User: The target is cytochrome c from Gammaproteobacteria.

Target sequence: MMSARTCLLMLVGFVLTVSQAAELEPELRVKQLMNGIITPATNTIWGAYQLETDAQWQELENAAYAVIGAANLLAIGGSAEGEAEAASTEQWQEFNAQMLAASRQVLAAVAARDEEALSDIGNNALYPPCEGCHQQFQNQ

Starting nanobody, numbered sequentially along the chain: EVQLVESGGGLVQAGGSLRLSCVASGITDNQIVLAWYRQPPGNERDWVATILPRGSVYADSVKGRFTVSRDNAKNTLYLQMNSLEPEDTATYYCWDYAHDIWGQGTLVTVSS

All structures and binding outcomes here are computed predictions, with no experiment behind them.

True or false: the first trial, W95M+Y97H+A98R, changes predicted binding very little.

Expert: False; it deteriorates sharply, and no reliable pose emerges. In the binder's CDR3, Tyr97 packs against the target's Thr39, Trp46 and His134 and hydrogen-bonds to Thr42, while Trp95 and Ala98 only graze the surface. The smaller histidine may fill that site poorly, but the three mutations cannot be judged separately.

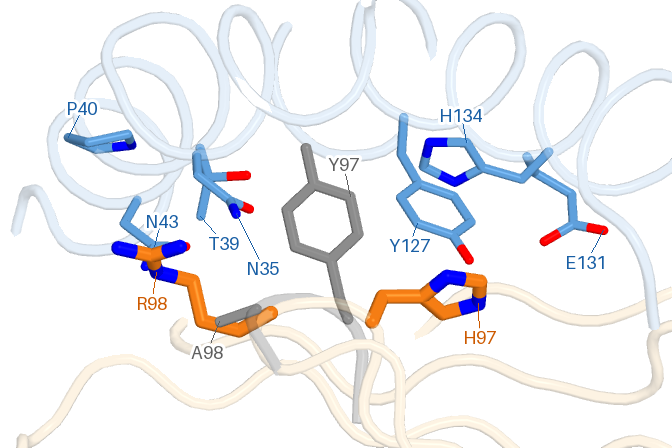
Y97H+A98R overlaid on the parent pose near target Thr39, Asn43 and His134, with old side chains gray, new ones orange and target residues blue. Each close-up shows one of several predicted models, with close polar atoms joined by dashes; the text follows the consensus of the predictions, so the two can differ.

User: Does G55K+Y97G+D100E bind more tightly or more loosely than the parent sequence?

Expert: Far more loosely, by prediction, with no dependable pose. Glycine removes the binder's Tyr97 ring altogether, a plausible cause. Glutamate also lengthens Asp100, which hydrogen-bonds to target Gln138, and lysine adds bulk where Gly55 of CDR2 brushes target Asn123.

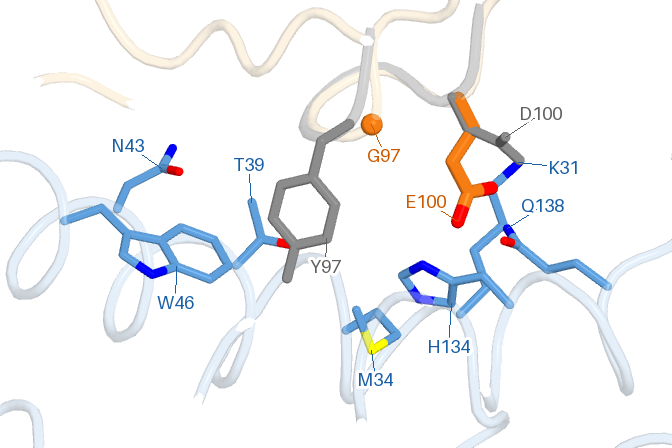
Y97G+D100E overlaid on the parent pose near target Thr39, Trp46, His134 and Gln138.

User: Is G55R+S56N expected to enhance or reduce affinity?

Expert: It is expected to reduce it greatly, leaving the placement uncertain. The binder's Gly55 hardly meets target Asn123 and Ser56 has no lasting contact, so lost contacts do not explain this. The CDR2 turn may need glycine's backbone freedom.

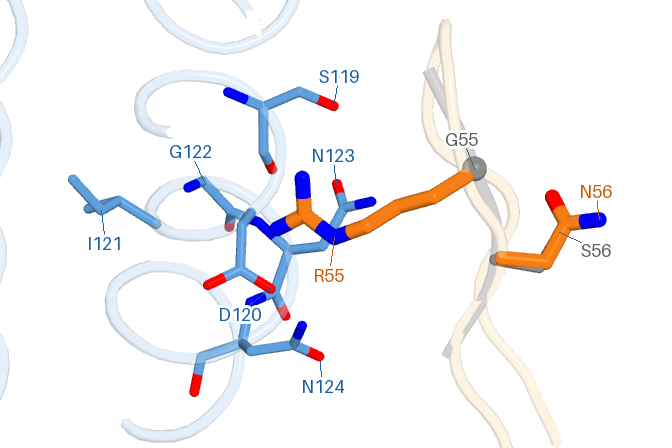
G55R+S56N overlaid on the parent pose near target Ser119, Asn123 and Asn124.

User: Is I32V+Y97P an improvement over the parent sequence?

Expert: No, it is a large predicted step backward, without a convincing pose. Valine shortens Ile32 in CDR1, which rests on target Asn43. Proline takes away the ring and hydroxyl of the binder's Tyr97 and constrains the backbone, probably the more disruptive change.

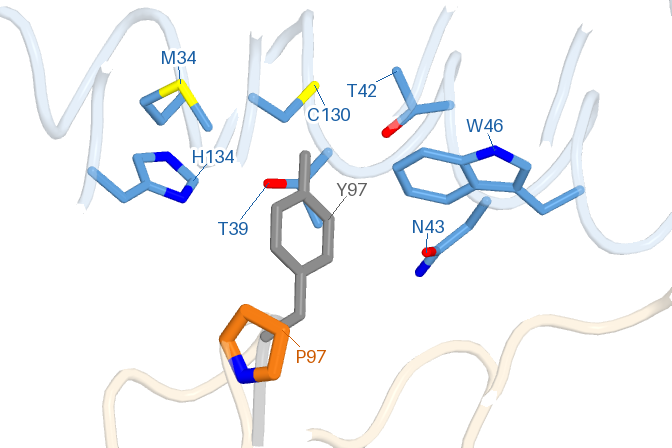
Y97P overlaid on the parent pose near target Thr39, Thr42, Trp46 and His134.

User: If V57L+A98I is introduced, what happens to binding?

Expert: Predicted binding falls steeply, and the binder finds no clear placement. Its Val57 lies against target Asn123, and its Ala98 skims Thr39 and Asn43. Isoleucine may crowd that polar patch, or leucine may have an awkward shape for position 57.

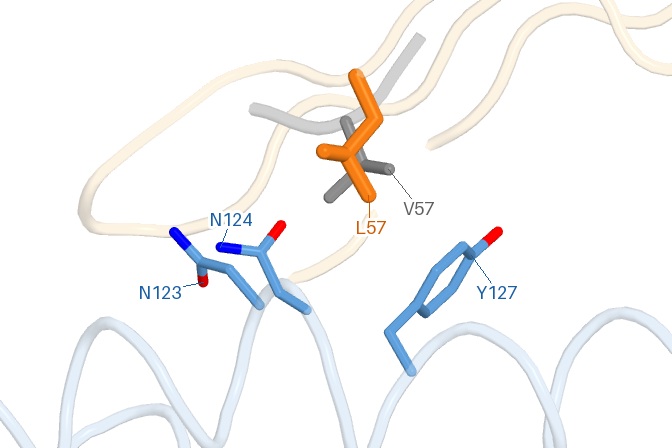
V57L with target Asn123, Asn124 and Tyr127.

User: Briefly: T50I+R54Y and binding?

Expert: Badly impaired in the prediction, with no trustworthy pose. In CDR2, Thr50 both packs against and hydrogen-bonds to target Tyr127, and isoleucine lacks the hydroxyl for that bond. Tyrosine also replaces the flexible, charged Arg54 beside target Ser119. Either change could matter.

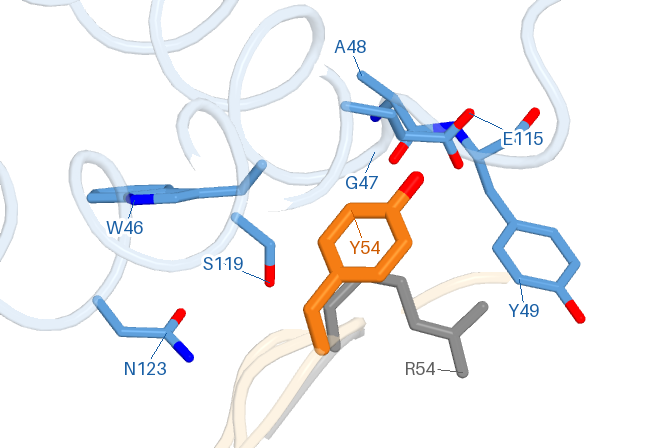
R54Y overlaid on the parent pose near target Tyr49, Glu115 and Ser119.

User: True or false: L52I+D100E leaves binding about where it is.

Expert: False; modelled binding is far worse and the pose is unresolved. The binder's Leu52 sits against target Trp46, Asn123 and Tyr127, which isoleucine, branching nearer the backbone, may fit less well. Glutamate keeps the charge of Asp100 but could misalign its hydrogen bond to target Gln138.

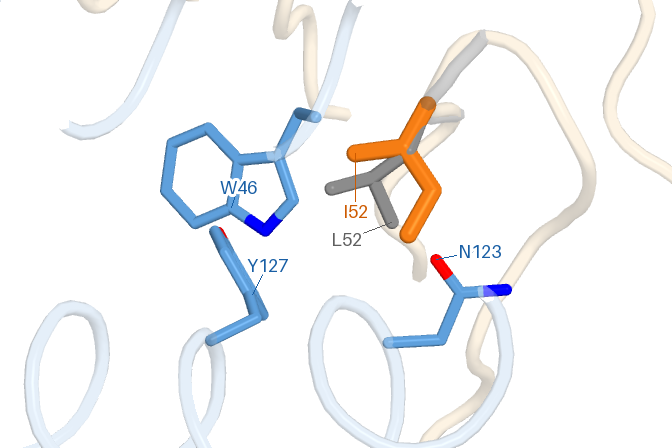
L52I overlaid on the parent pose near target Trp46, Asn123 and Tyr127.

User: Does I32L+V57I tighten or loosen binding?

Expert: It is predicted to tighten it, and this becomes the parent sequence. The binder's Leu32 keeps the contact with target Asn43. Ile57 keeps Asn123 and now reaches Tyr127, although Leu52 loses touch with Asn123. Isoleucine retains valine's branching while adding a carbon, which may extend the packing, but the gain belongs to the pair.

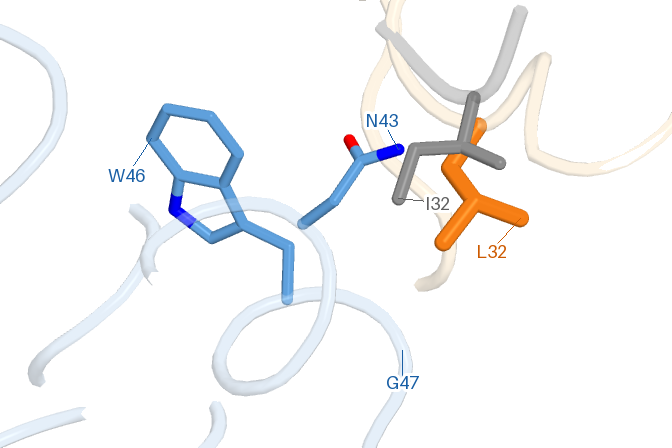
I32L with target Asn43, Trp46 and Gly47.

User: Is V33L+T50I+R54Q expected to raise or lower affinity?

Expert: It is expected to lower it severely, with no firm pose. In the new parent sequence, Arg54 forms a salt bridge with target Glu115, which neutral glutamine cannot replace. The binder also gives up the Thr50 hydroxyl that bonds to target Tyr127, and enlarges Val33 where it presses on target Trp46.

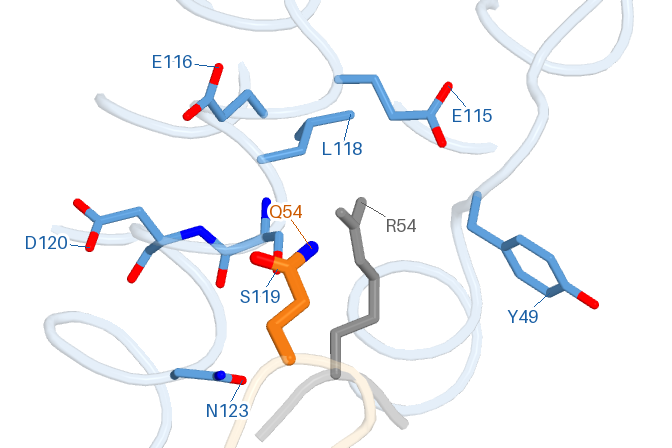
R54Q overlaid on the parent pose near target Glu115, Glu116 and Ser119.

User: Does T50S+Y97F improve on the parent sequence?

Expert: No, it is predicted to be much worse, though it still docks. The binder's Ser50 preserves both the packing and the hydrogen bond with target Tyr127. Phe97 keeps target Trp46 and His134 and picks up Tyr127 and Cys130, but loses Thr39 and the hydrogen bond to Thr42. Backbone hydrogen bonds from binder Asn30 to target Asn43 and binder Trp47 to target Gln135 also disappear. This suggests that position 97 benefits from a polar group on its ring, although serine may contribute to the drop.

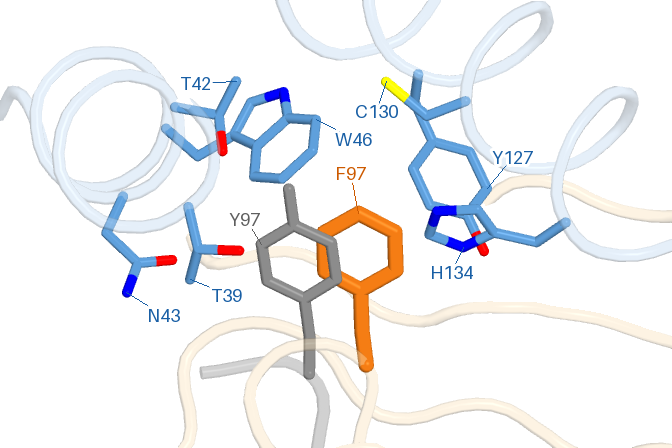
Y97F with target Thr39, Thr42, Trp46, Tyr127 and His134.

User: What happens to binding with L52F+P53L+A98S?

Expert: Predicted binding increases, and all three mutations enter the parent sequence. The binder's Phe52 keeps target Trp46 and Tyr127 and regains Asn123, plausibly because a broad ring suits this aromatic surface. Leu53 trades proline's contact with target Trp46 for Gly47 and Tyr49, and Ser98 turns a glancing contact into a hydrogen bond with target Asn43.

Elsewhere, binder Leu32 reaches target Gly47 and binder Val33 reaches Tyr127, while Arg54 leaves target Ser119. The Asn30 and Trp47 backbone bonds vanish here too, so losing them need not be costly.

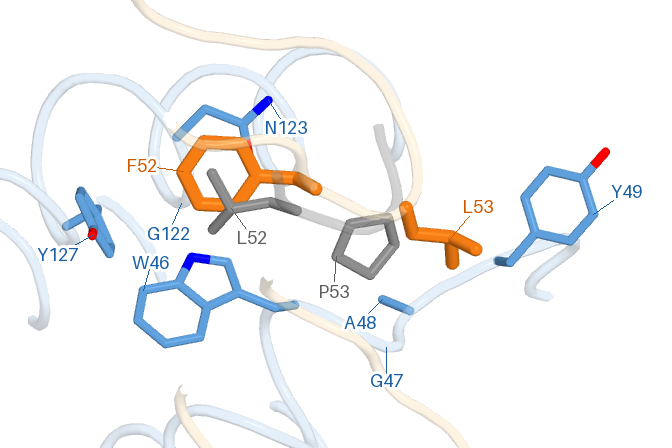
L52F+P53L with target Trp46, Gly47, Tyr49, Asn123 and Tyr127.

User: In short, T50G+Y97N and binding?

Expert: Heavily impaired, by prediction, with no credible pose. Glycine strips away the binder side chain that engages target Tyr127. Asparagine can hydrogen-bond, but is probably too short to cover target Thr39, Thr42 and Trp46 as Tyr97 does.

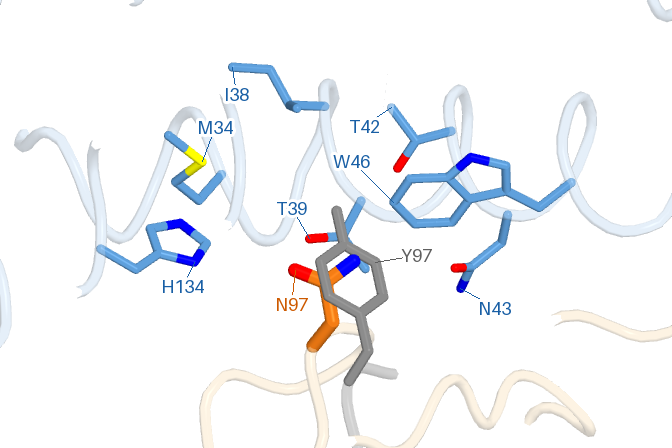
Y97N with target Thr39, Thr42, Trp46 and His134.

User: True or false: T50I+S98Y makes little difference to binding.

Expert: False; computed binding deteriorates greatly and no pose is well supported. The binder stands to lose the hydrogen bonds from Thr50 to target Tyr127 and from Ser98 to target Asn43. Arginine, isoleucine and tyrosine at position 98 all appear in much weaker predictions, suggesting limited room, though none is tested alone.

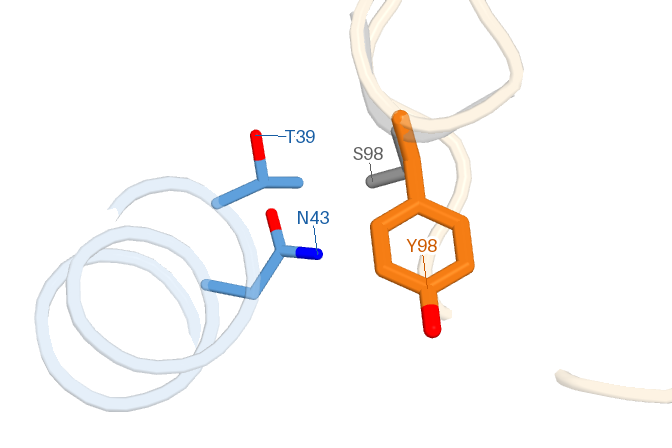
S98Y overlaid on the parent pose near target Thr39 and Asn43.

User: Is binding tighter or looser with R54L+D100V?

Expert: Much looser in the model, which cannot settle on a pose. In this parent sequence, Arg54 forms a salt bridge with target Glu115 and a backbone hydrogen bond with Asn123, while Asp100 pairs with target Lys31. Nonpolar replacements can make neither salt bridge, a likely reason for the loss.

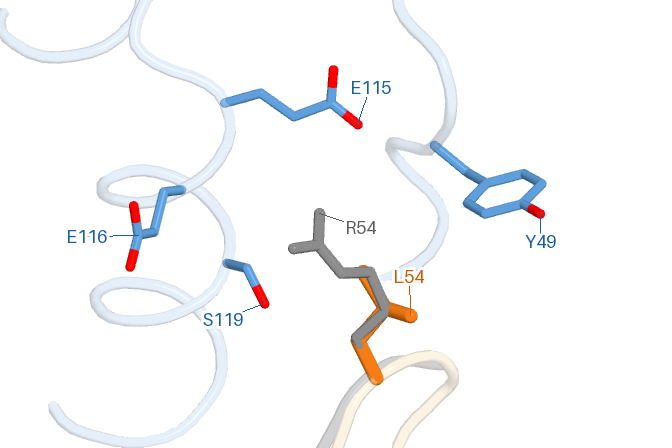
R54L with target Tyr49, Glu115, Glu116 and Ser119.

User: Should W95A+Y97W enhance or reduce affinity?

Expert: It is expected to enhance it greatly, and both mutations are kept. The binder's Trp97 retains target Thr39 and Trp46 and adds packing against Met34, Thr42, Cys130 and His134. The hydrogen bond to Thr42 gives way to one with Asn43, plus a backbone bond with His134. Trp95 only grazed target Tyr127 and His134, and Ala95 makes no lasting contact, so it may simply clear room for the larger ring.

Binder Ser98 swaps its bond to target Asn43 for a backbone bond to Gln138, and binder His99 now hydrogen-bonds to Glu131 and packs against His134. Leu32 loses its contacts with target Asn43 and Gly47.

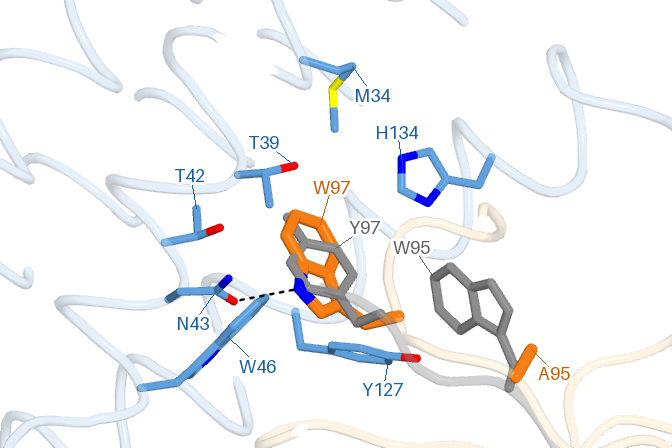
W95A+Y97W with target Met34, Thr39, Thr42, Asn43, Trp46 and His134.

User: Which design is best overall?

Expert: This last one, carrying I32L+L52F+P53L+V57I+W95A+Y97W+A98S. It is predicted to bind far better than the start, with a confidently modelled interface.

Final sequence: EVQLVESGGGLVQAGGSLRLSCVASGITDNQLVLAWYRQPPGNERDWVATIFLRGSIYADSVKGRFTVSRDNAKNTLYLQMNSLEPEDTATYYCADWSHDIWGQGTLVTVSS

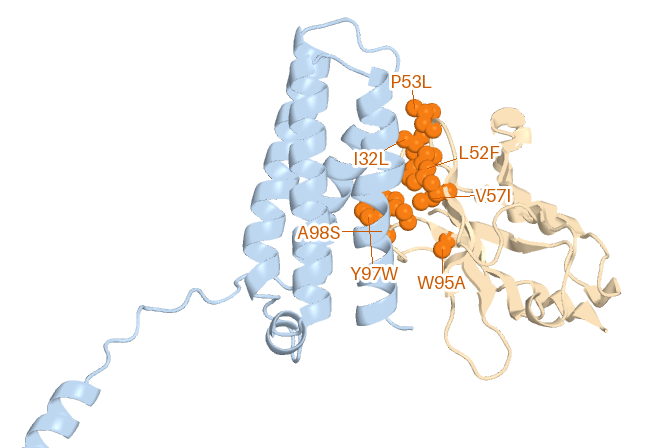
The final complex, with the target pale blue, the binder pale orange and side chains that differ from the start as orange spheres.

User: What does this target want from a binder?

Expert: The predictions favor a large aromatic side chain with a hydrogen-bond donor at binder position 97, among the target's Met34, Thr39, Thr42, Trp46 and His134. Tryptophan, paired with a small residue at 95, does best. They also favor covering target Trp46 and Tyr127 with binder Val33, Trp47, Phe52 and Ile57, with Thr50 hydrogen-bonding to Tyr127 and Leu53 reaching Gly47 and Tyr49.

Around that core, they favor complementary charges and polar groups: binder Arg54 against target Glu115 and Glu116, Asp100 against Lys31, and Tyr37 and His99 bonding to Glu131.

They disfavor anything smaller than tyrosine at 97, bulk at 55 or 98, replacing Thr50 or Asp100, and losing the charge at 54. Every trial combines mutations, so each single-position preference remains an inference.